# Redesigning a minibinder against a DUF1273 family protein

The target was a DUF1273 family protein from Candidatus Borkfalkia.

Target sequence: MKCALTGHRVLEKNFSLTALEEKLTEIIESGAGTFYCGMALGFDLACLGILASLKRERPLRLVACVPCADQSARYPYEMRRLYEELLEECDEKIVLHEHYEEGCMFERNRRMVDECDLVFAYLYAKRGGTYYTVRYAEKKGKRIIFY

Starting binder sequence: MKEEKLKEIEELLQSMADNIEETRKKYEKGGGLTPKDVKRRIKIIIFGNYDDLMLLIDDFFDDQ

This is the structural model for those sequences.
Amino acid sequence: MKCALTGHRVLEKNFSLTALEEKLTEIIESGAGTFYCGMALGFDLACLGILASLKRERPLRLVACVPCADQSARYPYEMRRLYEELLEECDEKIVLHEHYEEGCMFERNRRMVDECDLVFAYLYAKRGGTYYTVRYAEKKGKRIIFY
Amino acid sequence: MKEEKLKEIEELLQSMADNIEETRKKYEKGGGLTPKDVKRRIKIIIFGNYDDLMLLIDDFFDDQ
Repeated sequence: MKCALTGHRVLEKNFSLTALEEKLTEIIESGAGTFYCGMALGFDLACLGILASLKRERPLRLVACVPCADQSARYPYEMRRLYEELLEECDEKIVLHEHYEEGCMFERNRRMVDECDLVFAYLYAKRGGTYYTVRYAEKKGKRIIFY
Repeated sequence: MKEEKLKEIEELLQSMADNIEETRKKYEKGGGLTPKDVKRRIKIIIFGNYDDLMLLIDDFFDDQ
């Protein structure tokens, strides 16, 4: 079973990595063996960091789905280092474009939803890319679990 | 009203500290984390809250 990760880039107060790990573990135990990550800041990288640690104990496959090869080019140095380290933890990397193009984030999000059976979503605002992705997943009849 | 806004900054910082403490406790209990995992989780907490913290600070100190 393949799970797409989608969520806001800003982690609100009371966001708990422990609770997130518990929820990801439940999803794994329900049969999810492959996770698709869009490599965005916030929820994406939080999940990927947890999954990378769990992968040492569990048979997990991690797929990075990157809208453009230069996604992290404007990140501060330490943030870009974290991004690259986590990208190296992925077993597969799908790169849609060499450079940023208008709409590539939505294209990436659609690709992840289309490839997956399940969506795990961190959505606290009805706007932005995460909201679009959840609406797209609903139209496609995908199961959605909210964090 | 300044006290309420400063309290929001303090609450966010406390939430970040709680996540770091939870990460430390998991590491100390032998919860399967390496030192590299702990470093990553701390950075994830900081970067995941950075923009919200900066917005709160700007809102608190921006007078008209």

Every structure and outcome here came from computational prediction, and none was measured in a laboratory.

## K26I/G48V

The K26I/G48V variant ranked worse than the starting design. In the binder's first helix, K26 had formed a salt bridge with target E21, whereas isoleucine only grazed target T18. In the second helix, G48 had made a backbone-to-backbone hydrogen bond with target loop residue L11. Valine exchanged that bond for side-chain contact with target L11 and G42, and binder D51 lost its salt bridge to target R9. Either mutation could have been responsible.

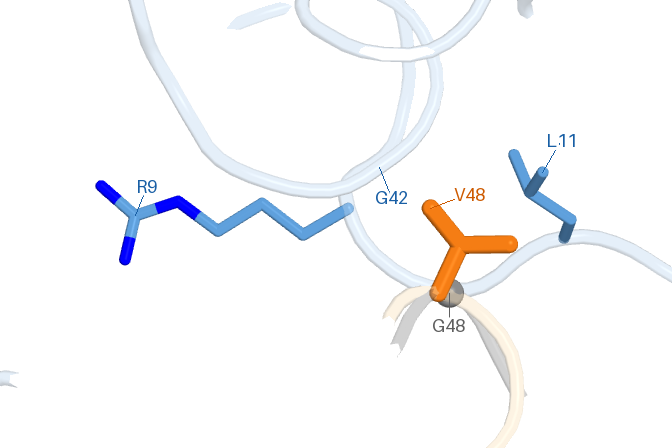
Binder G48V near target R9, L11 and G42, with the old side chain in gray, the new one in orange and target residues in blue. Each close-up shows one of several predicted models, with close polar atoms joined by dashes; the text follows the consensus of the predictions, so the two can differ.

## L33Q/D37Y

L33Q/D37Y was expected to be a far weaker binder than the starting design. Binder L33, in the loop between the helices, had lightly touched target S53 and R56, while D37 in the second helix had formed a salt bridge with that arginine. The variant could not be placed reliably on the target, so its contacts were unknown. Replacing a small acid with a bulky, uncharged ring was one plausible cause.

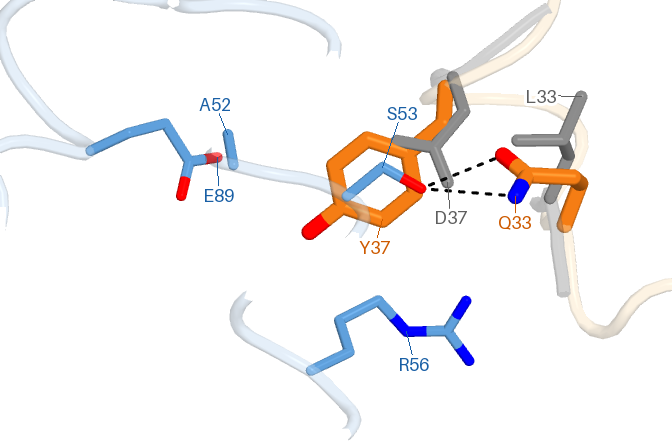
Binder D37Y and L33Q, shown with target A52, S53, R56 and E89.

## N19K/D52N

With N19K/D52N, the ranking was essentially unchanged. N19, in the binder's first helix, had hydrogen-bonded to the backbone of target F15 and L17. Lysine reached the backbone of target E12 and K13 instead and rested against F15. At binder position 52, asparagine loosened the contact with target V10. The target's loop apparently offered alternative partners for a flexible hydrogen-bond donor.

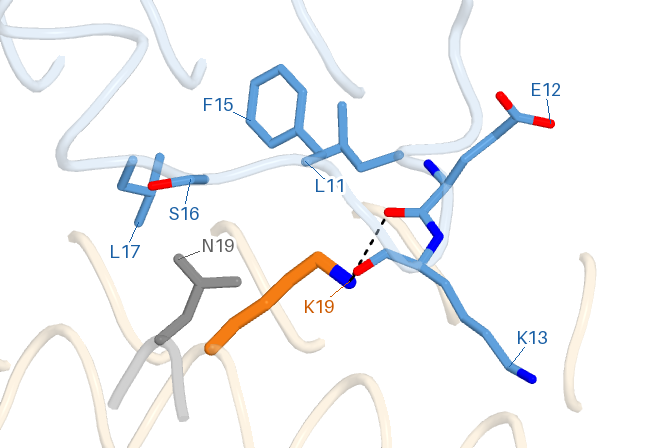
Binder N19K beside the target segment from L11 to L17.

## N19F/L33D/N49K

N19F/L33D/N49K underperformed the starting design in silico. Phenylalanine removed the binder side chain that had hydrogen-bonded to the backbone of target F15 and L17. The other mutations put charges where binder L33 had brushed target S53 and R56, and binder N49 had brushed target L11 and E12. The predicted arrangement was too uncertain to show which change mattered.

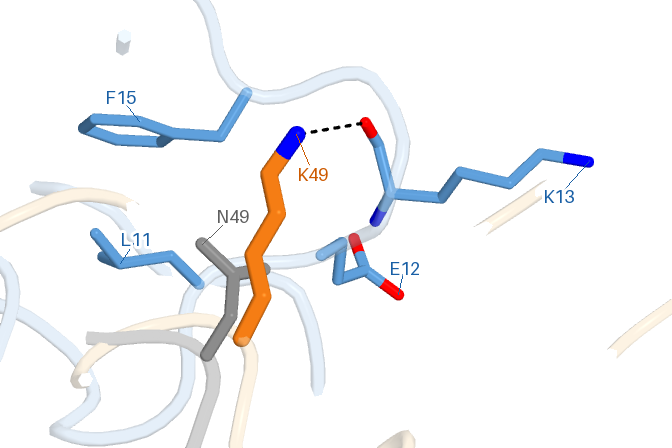
Binder N49K with target L11, E12, K13 and F15.

## N19K/T34M

The N19K/T34M variant ranked about level with the starting design. Binder K19 again gave up asparagine's hydrogen bonds, this time bonding to the backbone of target E12 and lying against F15. In the binder's loop, methionine made fuller contact with target R56 than threonine had. However, binder K36 came close to that same positive arginine, and binder R41 lost its hydrogen bond to target S53. Gains and losses may have cancelled.

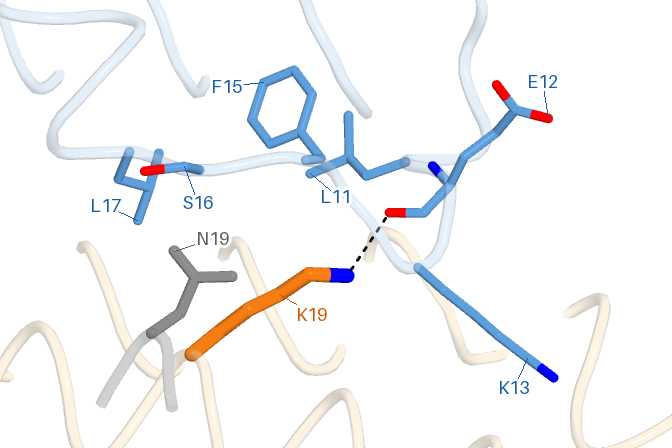
Binder N19K alongside target L11, E12, K13, F15, S16 and L17.

## E11L/K26R

E11L/K26R made no appreciable difference to the ranking. Leucine at position 11, in the binder's first helix, gave up a salt bridge to target K13 and only skimmed that residue. Arginine at binder position 26 preserved the salt bridge to target E21. This suggested that the pairing with K13 was dispensable and that either positive side chain could serve E21.

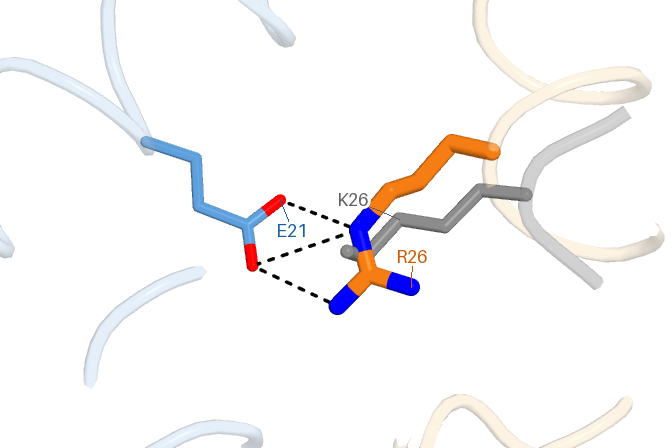
Binder K26R and target E21.

## S15A/K36Q

S15A/K36Q ranked better than the starting design, and both mutations were carried forward. In the binder's first helix, alanine lay against target K13 just as serine had. In the second, glutamine made only marginal contact with target E85, like the lysine before it. Binder D51 lost its salt bridge to target R9, so the contacts did not explain the gain. Alanine's preference for helices may have helped, as may removing a positive charge not far from target R56.

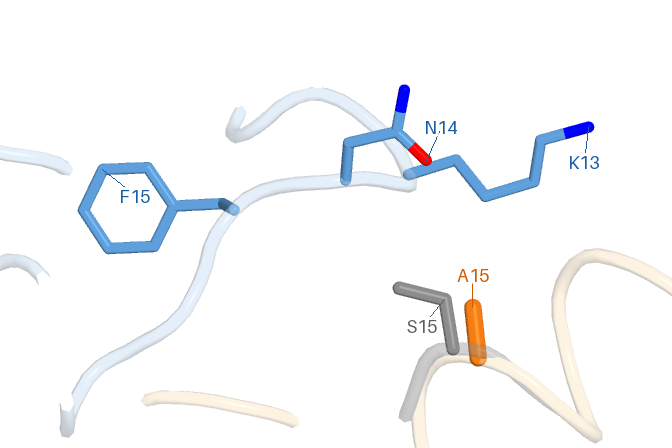
Binder S15A with target K13, N14 and F15.

## N19Q/R40F

Compared with the best design so far, N19Q/R40F was expected to be a weaker binder. Glutamine kept the hydrogen bonds from binder position 19 to the backbone of target F15 and L17. R40, in the binder's second helix, had laid its chain against target L82, L86 and E89 while forming salt bridges with E85 and E89. Phenylalanine still covered the leucines but could not pair with the acids. That loss was a plausible cause, although binder E22 also lost a hydrogen bond to target S16.

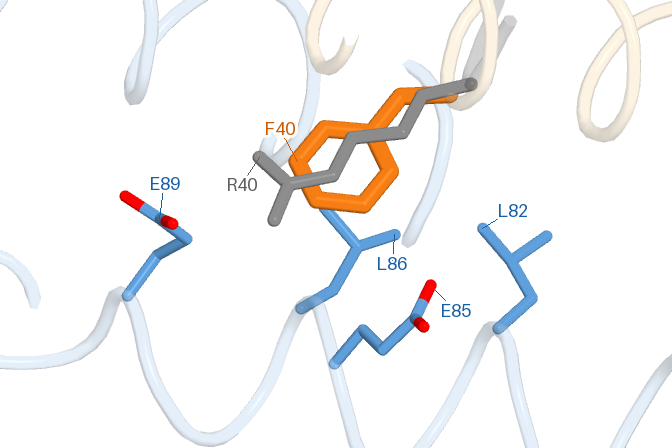
Binder R40F with target L82, E85, L86 and E89.

## R24K/N49M

R24K/N49M outperformed the best design so far by a wide margin in silico and took its place. Neither arginine nor lysine at binder position 24 engaged the target consistently. In the binder's second helix, N49 had only brushed target L11, E12 and K13, whereas methionine settled against L11. Binder I45 also gained contact with target F15. Better nonpolar coverage of this target loop was the likeliest explanation, though N49M was not tested alone.

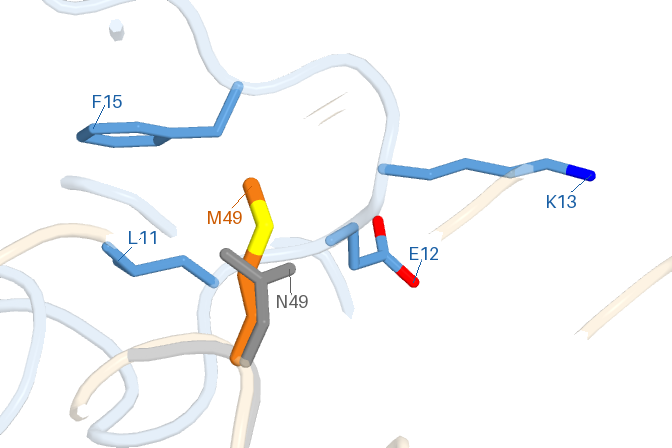
Binder N49M beside target L11, E12, K13 and F15.

## E22A/K39R/K43L

The E22A/K39R/K43L variant ranked better and became the best design so far. Alanine gave up the hydrogen bonds from binder E22 to target S16 and T18. In the binder's second helix, K39 had lacked a lasting partner, but arginine formed a salt bridge with target E85, despite approaching positive R81. Binder K43 had paired with target E78 while also sitting near R81. Leucine simply rested against E78, trading the salt bridge for relief from that likely repulsion. Nearby, binder I44 gained contact with target L82, and binder F47 shifted from target L82 toward P76.

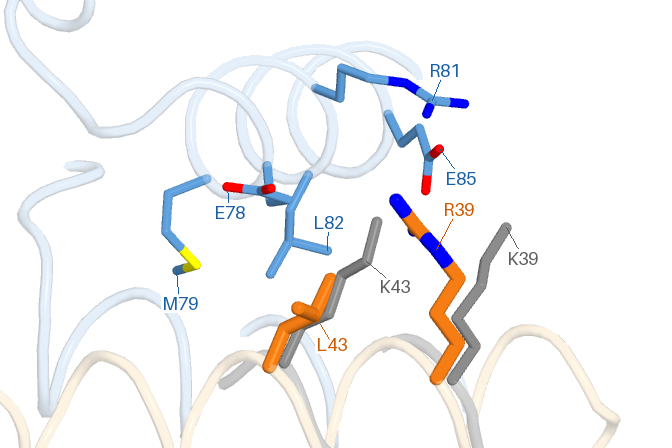
Binder K43L and K39R with target E78, M79, R81, L82 and E85.

## N19Q/L43K

N19Q/L43K underperformed the best design so far in silico. Binder Q19 retained the hydrogen bonds to the backbone of target F15 and L17 and added contact with S16. Restoring lysine at binder position 43 brought back both the salt bridge to target E78 and the like charge near R81. This fitted a preference for leucine there, but N19Q had now appeared in two poorer variants and could have contributed.

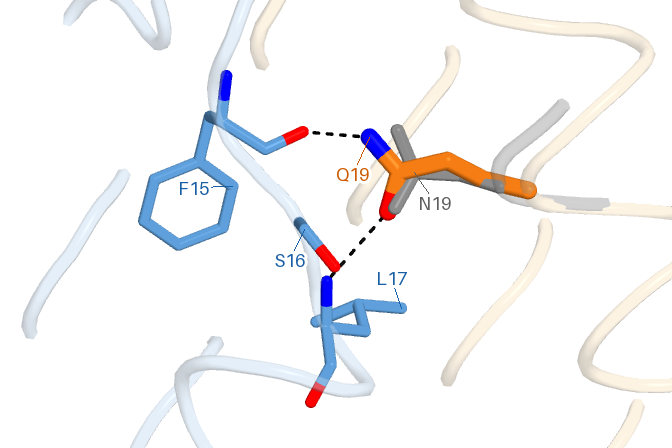
Binder N19Q with target F15, S16 and L17.

## R39Y/M49V

R39Y/M49V was expected to be a weaker binder than the best design so far. Tyrosine at binder position 39 lost the salt bridge to target E85 and scarcely met R81. Valine at position 49 still contacted target L11, but it is shorter than methionine and less suited to a helix. Binder R41 also lost its hydrogen bond to target S53. The effects of charge and shape could not be separated.

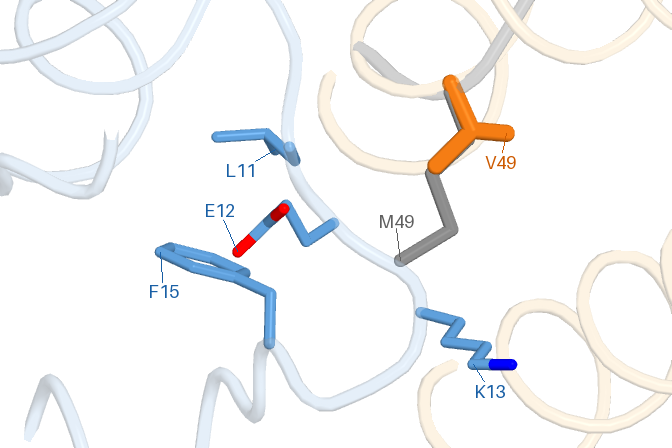
Binder M49V near target L11, E12, K13 and F15.

## Q14R/I20V/D51P

Q14R/I20V/D51P ranked much the same as the best design so far and was not kept. Positions 14 and 20, in the binder's first helix, had no persistent contact with the target before or after mutation. In the second helix, proline fitted against target V10, which D51 had only grazed. The added contact brought no net benefit, perhaps because proline tends to disrupt helices.

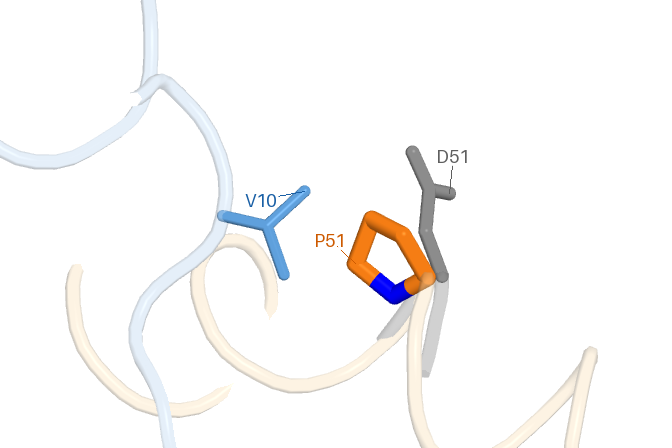
Binder D51P and target V10.

## K26R/R40H

For K26R/R40H, the ranking again held steady, leaving the best design so far in place. Binder R26 maintained the salt bridge to target E21. Histidine at binder position 40 kept contact with target L82 and L86, and replaced arginine's salt bridges to E85 and E89 with a hydrogen bond to E85. Binder L43 also reached target L82. A polar group that engaged E85 therefore seemed sufficient in this setting.

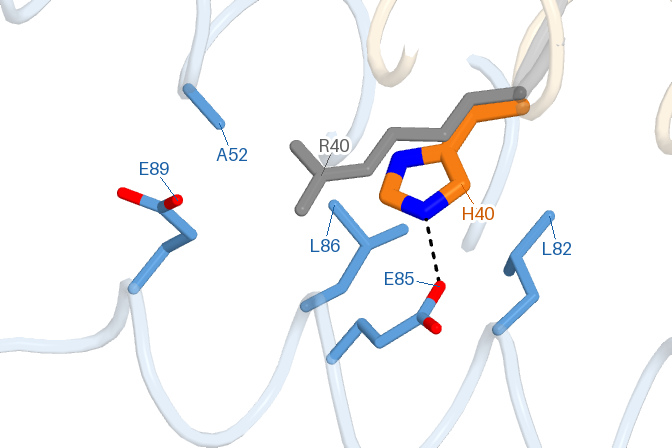
Binder R40H with target A52, L82, E85, L86 and E89.

## L12P/Q36A

The L12P/Q36A variant ranked worse than the best design so far. Binder L12 had rested against target K13, a contact that proline largely lost. Binder Q36 had by this stage acquired a hydrogen bond to target E85, which alanine could not make. Both losses may have mattered, and proline may also have strained the binder's first helix.

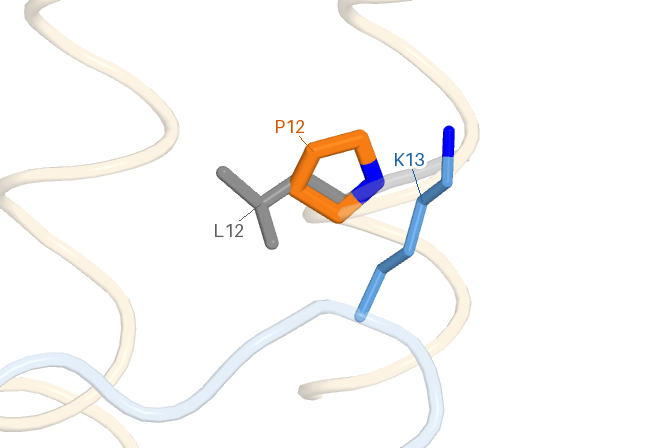
Binder L12P and target K13.

## R40F/I45V/D51M

In silico, R40F/I45V/D51M underperformed the best design so far. Binder F40 again covered target L82 and L86 but lost the salt bridges to E85 and E89. Shortening binder I45 to valine kept contact with target L17 and lost F15. Methionine at binder position 51 stayed as marginal to target V10 as aspartate had been. The result fitted a need for polarity at position 40, though the loss of contact with F15 was another candidate.

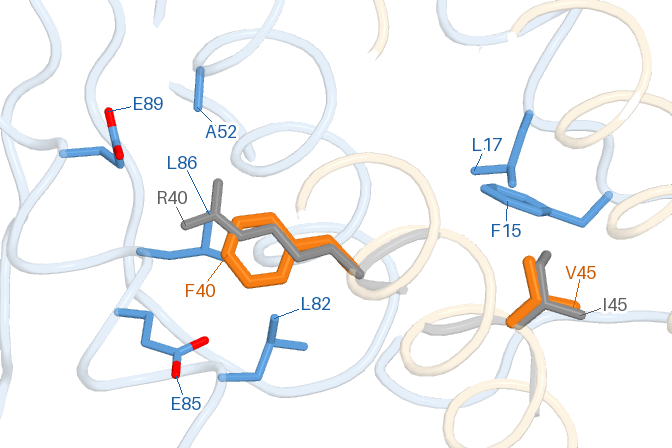
Binder R40F and I45V with target F15, L17, A52, L82, E85, L86 and E89.

## D37S/I45L/G48A

D37S/I45L/G48A was expected to be a much weaker binder than the best design so far. Serine at binder position 37 lost the salt bridge to target R56 and only skimmed S53. Binder L45 touched target L17 but no longer F15. Binder A48 kept the backbone hydrogen bond to target L11 and added side-chain contact, while several contacts elsewhere shifted. Both variants that replaced D37 had fallen sharply, which pointed to its salt bridge without isolating it.

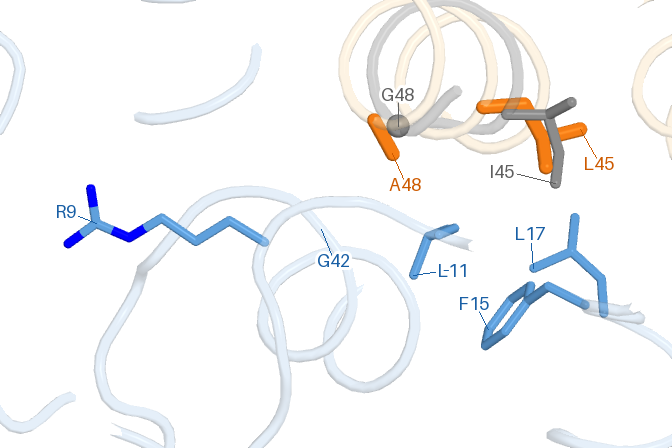
Binder G48A and I45L with target R9, L11, F15, L17 and G42.

## The final design

The best design overall carried S15A/E22A/R24K/K36Q/K39R/K43L/N49M. It ranked far better than the starting design, and its interface was predicted with confidence.

Final binder sequence: MKEEKLKEIEELLQAMADNIEATKKKYEKGGGLTPQDVRRRILIIIFGMYDDLMLLIDDFFDDQ

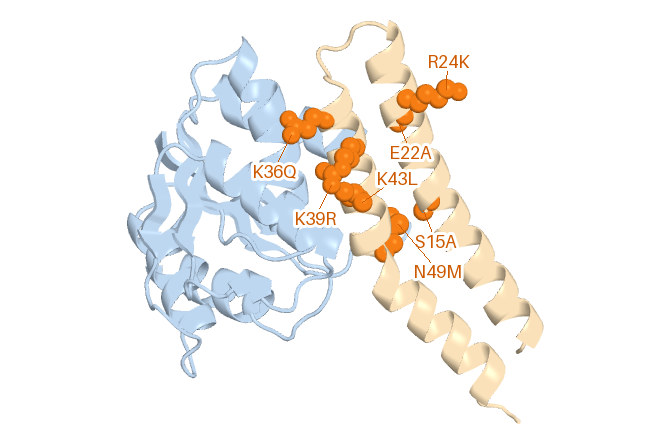
The final complex, with the target in pale blue, the binder in pale orange and side chains that differ from the start as orange spheres.

## What this target wants from a binder

The predictions favored a nonpolar strip along the binder's second helix. Binder I44 met target L45, A46 and L82, while F47 met target P76, E78 and M79, although neither binder position was varied. Isoleucine at 45 spanned target F15 and L17, methionine at 49 covered target L11, and glycine at 48 bonded to the backbone of L11. Leucine at 43 appeared to suit the mixed charges of target E78 and R81.

Around this strip, the predictions favored complementary polar groups: binder D37 for target R56, binder R41 and a lysine or arginine at 26 for target E21, and binder Q36 and R39 for target E85. Position 40 did best with arginine or histidine, which could both cover target L82 and L86 and engage E85. At position 19, asparagine or lysine supplied hydrogen bonds to the target's backbone.

The changes to avoid, judged from variants that always combined mutations, were removing the acid at binder position 37, enlarging G48, and replacing I45 with valine or leucine. Phenylalanine at 40, glutamine or phenylalanine at 19, polar replacements for L33 and proline at 12 likewise appeared only in designs that ranked worse.